Designing a minibinder for an AraC/XylS-type helix-turn-helix protein

The target is an HTH araC/xylS-type domain-containing protein from Eubacteriales, possibly just one domain of it. Its mostly helical binding site mixes hydrophobic side chains with polar and charged ones.

Target sequence: MQAANTKRLQSVFRYIKNNYTQAIDLKQLADIACLSVGHFCRIFKKLTGRSAIDYITQLRVEKAALLLRQGEYNIKEIAFATGFNDSNYFTRVFKKYKNTAPSEFKKRLAGEDSSHTKEARIM

Starting binder, 68 residues: DIEKLKRLAKENPPFFILYLFDFMGEKEKEGKEEFAKAFIEVLKILAENGYEEQAKNFAEIFIEELKQ

Backbone model:
């Protein structure tokens, strides 16, 4: 693996942490890491097990799940609040990662203890 | 906060990775000894939660930091 500066990698993940619900450009991440896009993609996949696009999408889905547990927002609002531009696409992606539609996920939570929402505050 | 990392590793792996880098960055500011302690703890958490490949890659990157 090409040696990458740990401070630069920390800056990449900090940038993702602060911006994953907004548009993130792959070249922008590579620039923060001071790597070519190709090298960045290889290193990122080795570190996380996923492409940067898939990883960011997964973060958005996990945030959406946390917001669904709160119960204050409709599905369309959550899709846009978590960085999806299309609620139909959001639904397909959410199903991919959670194995259930967002509406069904929300329905199941209606009968559950809200203690699972503690982790949303940490993020 | 090591207890937060442990919870995230079990409950929300994508956010665990974000917080892990943030945690390591803060420990780096505290000096080499605190960084080395945090490094060991993060490797333990990764191994305990089945992230062996990621632990290897994490170690390869952060070992260079410890040598300096």
């Amino acid at each position: 693996m090409q040696a990458a500066n740990t401070k630069r990698l920390q800056s990449v993940f900090r940038y993702i942490k602060n911006n994953y619900t907004q548009a993130i450009d792959l070249k922008q991440l590579a620039d923060i890491a001071c790597l070519s896009v190709g090298h960045f993609c290889r290193i990122f996949k080795k570190l996380t097990g996923r492409s940067a696009i898939d990883y960011i999408t997964q973060l958005r889905v996990e945030k959406a799940a946390l917001l669904l547990r709160q119960g204050e927002y409709n599905i369309k609002e959550i899709a846009f609040a978590t960085g999806f531009n299309d609620s139909n696409y959001f639904t397909r992606v959410f199903k991919k990662y959670k194995n259930t539609a967002p509406s069904e996920f929300k329905k199941r939570l209606a009968g559950e203890d809200s203690s699972h929402t503690k982790e949303a505050r940490i993020m | 906060d090591i207890e937060k990392l442990k919870r995230l590793a079990k409950e929300n792996p994508p956010f665990f990775i974000l917080y892990l880098f943030d945690f390591m960055g803060e420990k780096e500011k505290e000096g080499k000894e605190e960084f080395a302690k945090a490094f060991i703890e993060v490797l333990k958490i990764l191994a305990e939660n089945g992230y062996e490949e990621q632990a290897k890659n994490f170690a390869e990157i952060f070992i260079e930091e410890l040598k300096q």

All structures and binding outcomes here are computed, and none is measured. Each step mutates the template, meaning the best design so far, and is compared with it.

1. Problem: Is binding predicted to be better or worse with L18R? Solution: Far worse. In the binder's second helix, L18 lies against target F13, I16, K17, Y55 and L59. Arginine yields no reliable bound structure, probably because this largely hydrophobic patch cannot accommodate its charge. The template stays.

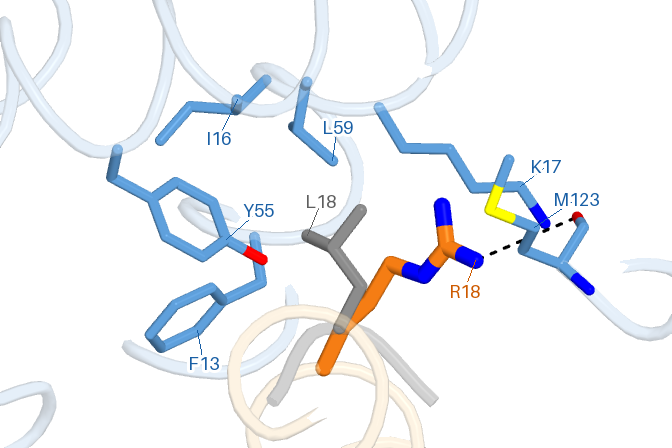
L18R with target F13, I16, K17, Y55 and L59, showing the old side chain in gray, the new in orange and the target's residues in blue. Here and below, any dashes link polar atoms that lie close in one sampled model; the text counts only contacts that most of the models share.

2. Problem: Does I17E improve predicted binding? Solution: No, it is worse. Binder I17, also in helix 2, rests on target F13, T48 and Y55. Glutamate keeps Y55 and forms a salt bridge with target R50, which apparently cannot repay the lost packing. I17 stays.

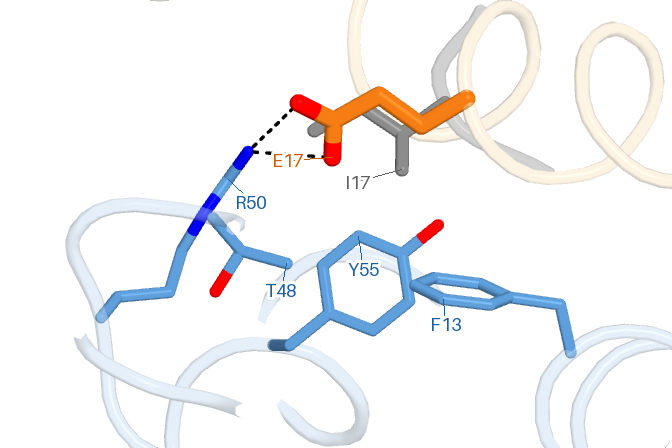
I17E with target F13, T48, R50 and Y55.

3. Problem: Would F15E change predicted binding? Solution: Essentially no. This helix 2 phenylalanine contacts target Y20, L59, E62 and M123. In a shifted pose, glutamate keeps L59 and pairs with target K63, perhaps offsetting the loss of the ring. The template is unchanged.

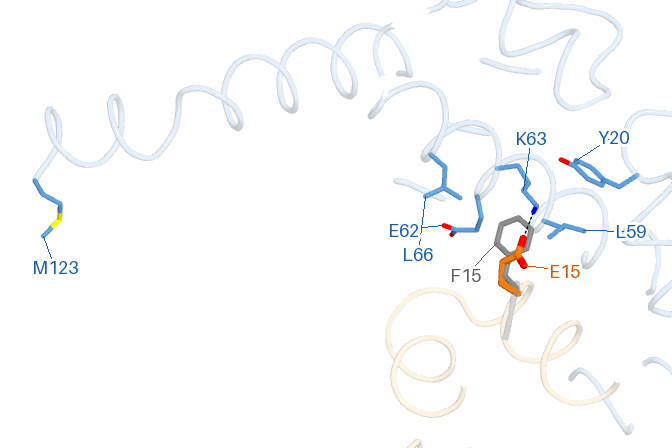
F15E with target Y20, L59, E62, K63 and M123.

4. Problem: Does E28R leave modelled binding better or worse? Solution: Better. Farther along helix 2, binder E28 only grazes target T6, K7 and Q10. Arginine lies against K7 and hydrogen-bonds to Q10, so its longer reach may be what helps. E28R enters the template.

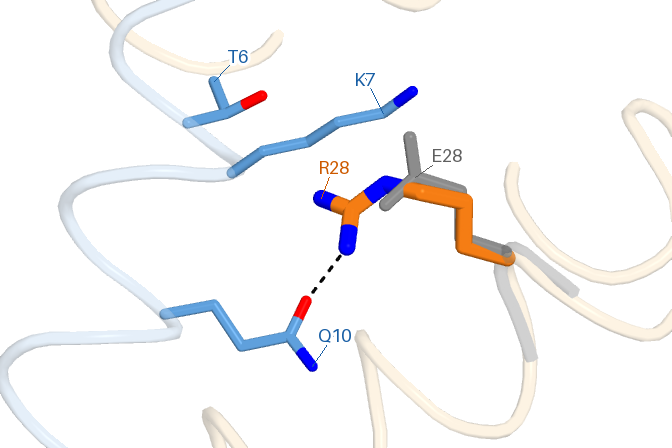
E28R with target T6, K7 and Q10.

5. Problem: Is the binder expected to bind better with F15L and A47I? Solution: No, worse. Leucine merely brushes target L59, giving up the ring's contacts with Y20 and E62 without gaining a salt bridge. Binder position 47, in helix 3, makes no lasting target contact either way. Lost packing is a plausible cause, but neither mutation is tested alone, and neither is kept.

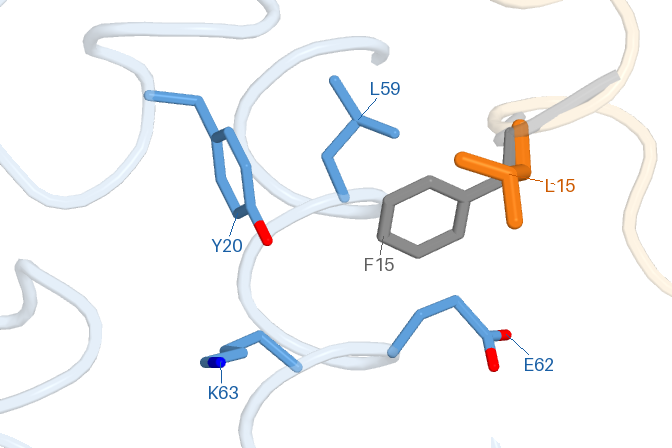
F15L with target Y20, L59, E62 and K63.

6. Problem: Would F62N alter predicted binding? Solution: Yes, it is far weaker. Binder F62, in helix 4, leans on target T6, which asparagine hardly reaches. That small loss does not explain so large a drop; the ring may also support the binder's own core. F62 stays.

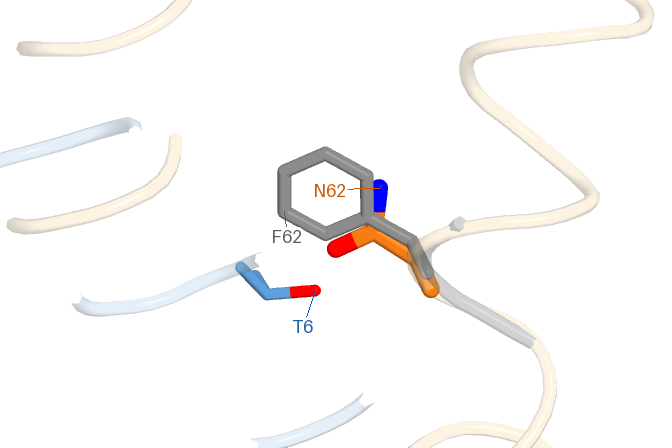
F62N with target T6.

7. Problem: Is predicted binding better or worse with Y19K and F58M? Solution: Better. In helix 4, flexible methionine settles against target L47, which phenylalanine only skims. In helix 2, lysine brushes target M123, where tyrosine has no lasting contact. Binder I17 and Q54 also gain contact with target T48. The credit cannot be divided, and both mutations join the template.

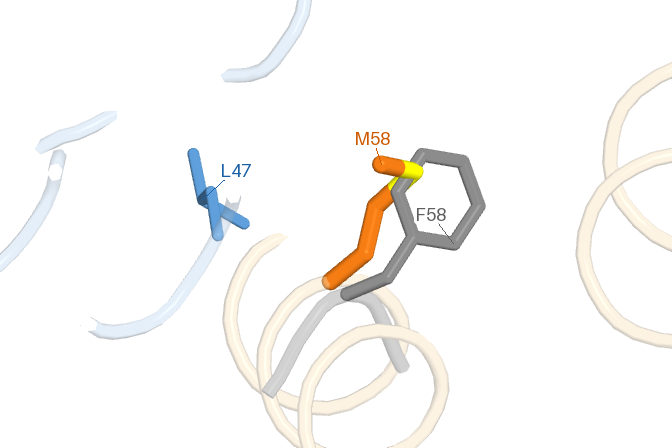
F58M with target L47.

8. Problem: Does I61L improve modelled binding? Solution: No, it is worse. Binder I61, in helix 4, touches target A4, N5, L9 and L47. Leucine keeps L9 and L47 but trades the loop residues A4 and N5 for T6. The two side chains are equal in size, so branching seems to matter. I61 stays.

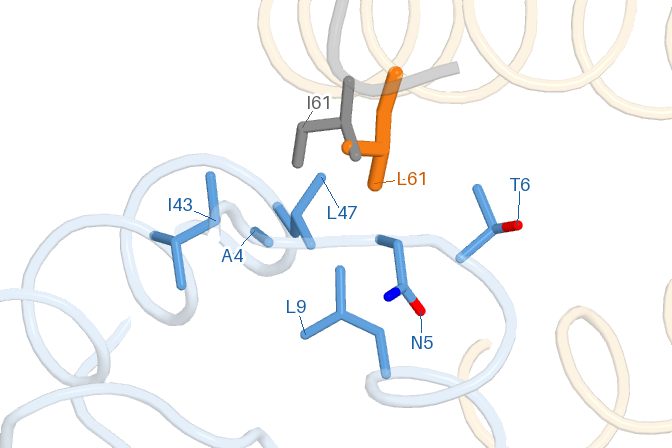
I61L with target A4, N5, T6, L9 and L47.

9. Problem: Would M24L with F35H change expected binding? Solution: Yes, it is weaker. Binder M24 in helix 2 and F35 in helix 3 both graze target Q10 and lose that touch on mutation, while histidine keeps the ring's faint contact with target T6. Such marginal contacts explain little, and either mutation could be responsible. Both are dropped.

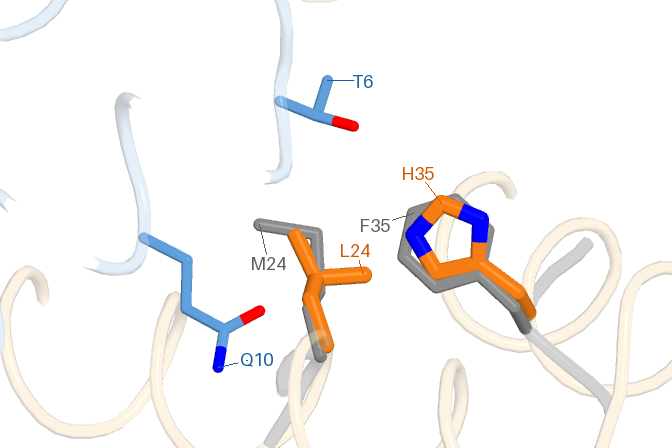
F35H and M24L with target T6 and Q10.

10. Problem: Does N12F make predicted binding better or worse? Solution: Worse. Binder N12, in the loop before helix 2, sits against target E62. Phenylalanine finds no steady partner, and nearby binder F15 loses target E62 and K63. A small polar residue seems to suit this loop better, and N12 stays.

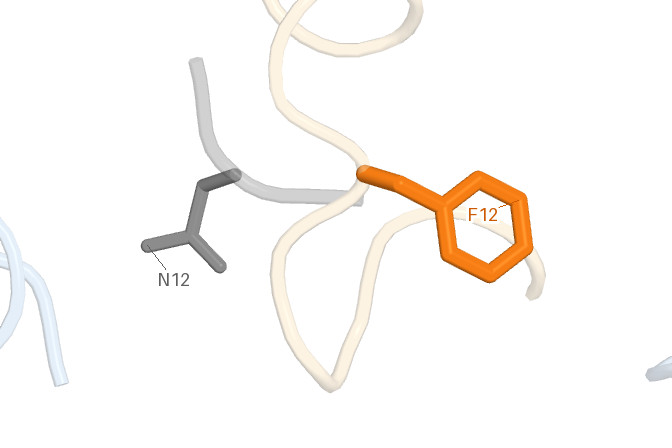
N12F, with the old binder laid onto the new pose and no target residue close enough to draw.

11. Problem: Do M58L and E65M improve predicted binding? Solution: No, it is far worse. Both lie in helix 4. Leucine scarcely reaches target L47, against which methionine fits. Binder E65 hydrogen-bonds to the side chain and backbone of target T6; methionine touches T6 and Q10 but cannot replace those bonds. Either loss could matter, and neither mutation is kept.

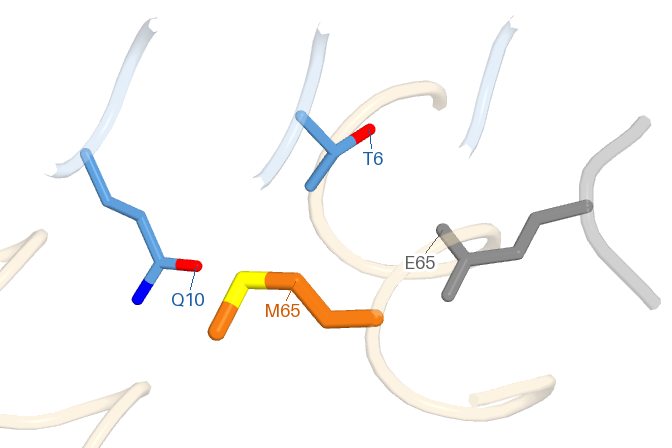
E65M with target T6 and Q10, the old binder laid onto the new pose.

12. Problem: Would Q54E affect modelled binding? Solution: Yes, it is weaker. At this helix 4 position both side chains lie against target L47 and T48, so the contacts do not explain the result. A charge may be costly to shield from water beside these uncharged residues. Q54 stays.

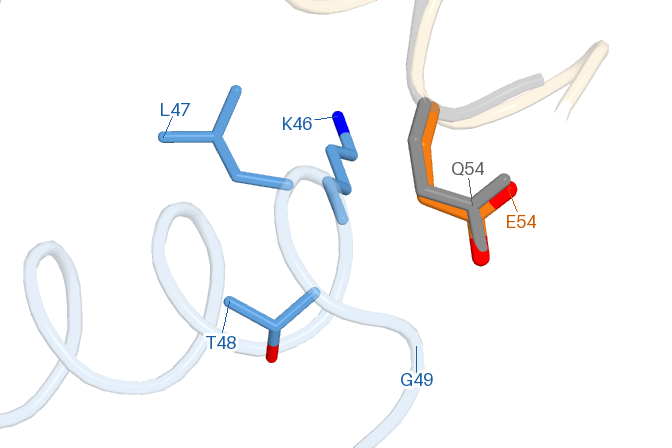
Q54E with target K46, L47, T48 and G49.

13. Problem: Is binding predicted to be better or worse with D22E? Solution: Neither; it looks about equal. Both acids form a salt bridge from helix 2 to target K17, whose flexible side chain can presumably accommodate either length. The template keeps D22.

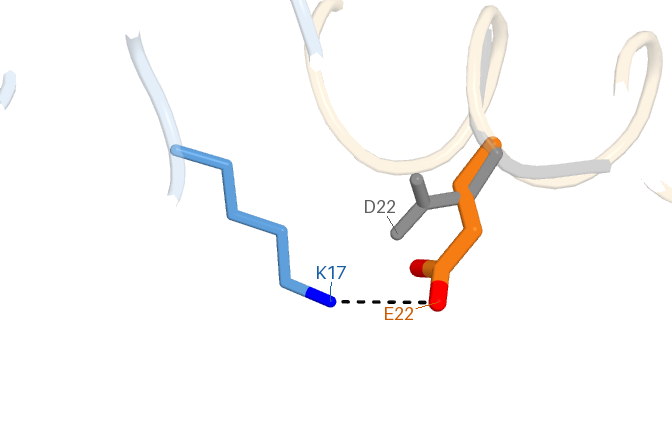
D22E with target K17.

14. Problem: Is predicted binding better with F15N and M24W? Solution: No, worse. Asparagine only brushes target L59, whereas the ring contacts Y20, L59, E62, K63 and M123. Tryptophan reaches target T6, the pose shifts, and binder L18 loses target Y55. Either helix 2 mutation could drive this, and both are dropped.

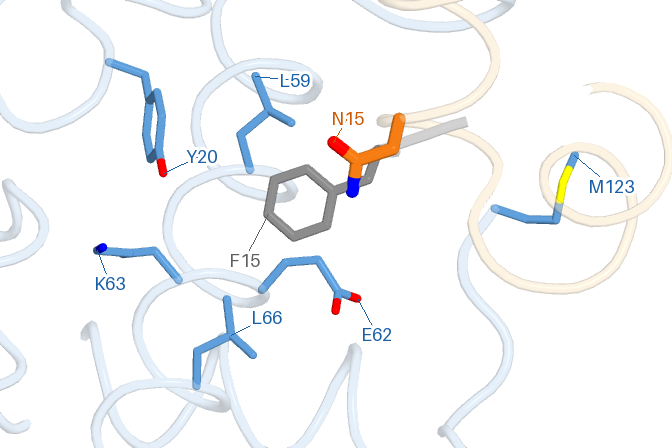
F15N with target Y20, L59, E62, K63 and M123.

15. Problem: Would K19L change expected binding? Solution: Yes, it is weaker. Lysine's light touch on target M123 disappears, and binder F15 loses target E62 and K63. Neither leucine nor the original tyrosine engages the target steadily, so the position may prefer a polar side chain, though the contacts say little. K19 stays.

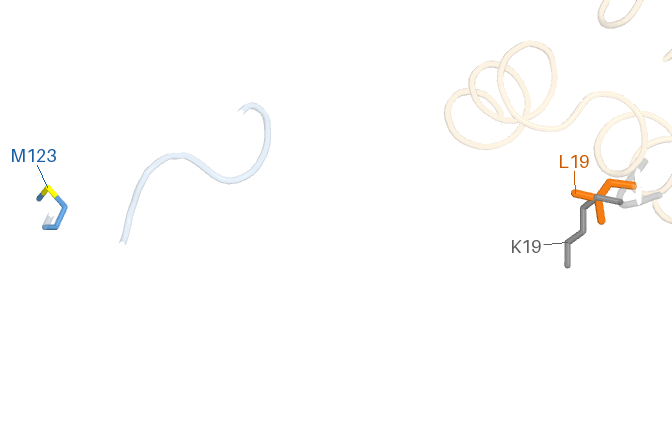
K19L with target M123.

16. Problem: Does L18I leave predicted binding better or worse? Solution: Better. Like leucine, isoleucine lies against target F13, K17, Y55 and L59, preserving the hydrophobic character that arginine lacks. Binder P14 gains packing with target Y55 and binder F21 with L47, while F15 and I17 lose some contacts. The different branching may seat helix 2 better. L18I enters the template.

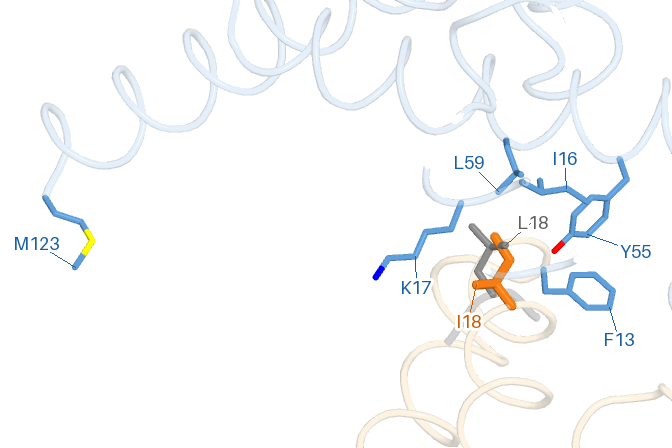
L18I with target F13, K17, Y55 and L59.

The best design carries L18I, Y19K, E28R and F58M. It is predicted to bind far better than the starting binder, with a confidently modelled interface.

Final sequence: DIEKLKRLAKENPPFFIIKLFDFMGEKRKEGKEEFAKAFIEVLKILAENGYEEQAKNMAEIFIEELKQ

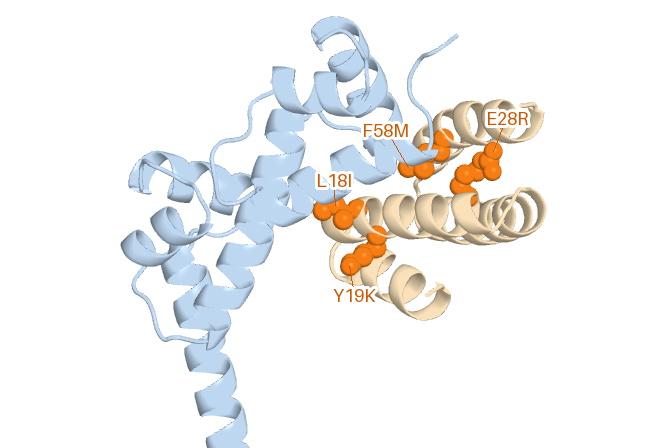
The whole final complex, with the target pale blue, the binder pale orange and side chains that differ from the start as orange spheres.

The predictions favor a hydrophobic center on helix 2. Binder I17 and I18 cover target F13 and Y55, with I18 also reaching L59. Binder P14 and F21, never varied, flank them against target Y55 and L9 respectively. From helix 4, the models favor M58 and I61 against target L47, neutral Q54 beside them, and phenylalanine at 62. Binder E65 hydrogen-bonds to target T6 and looks worth keeping, although it and M58 are only changed alongside other mutations.

Around this center, the predictions favor asparagine at binder position 12, lysine at 19, and either acid at 22, facing target R14 and K17. Arginine is preferred to glutamate at 28, though it has no steady contact in the final model. Position 15 accepts phenylalanine or a glutamate that reaches target K63.

The changes to avoid, by these predictions, are arginine at 18, glutamate at 17 or 54, asparagine at 62, phenylalanine at 12, and leucine at 19 or 61.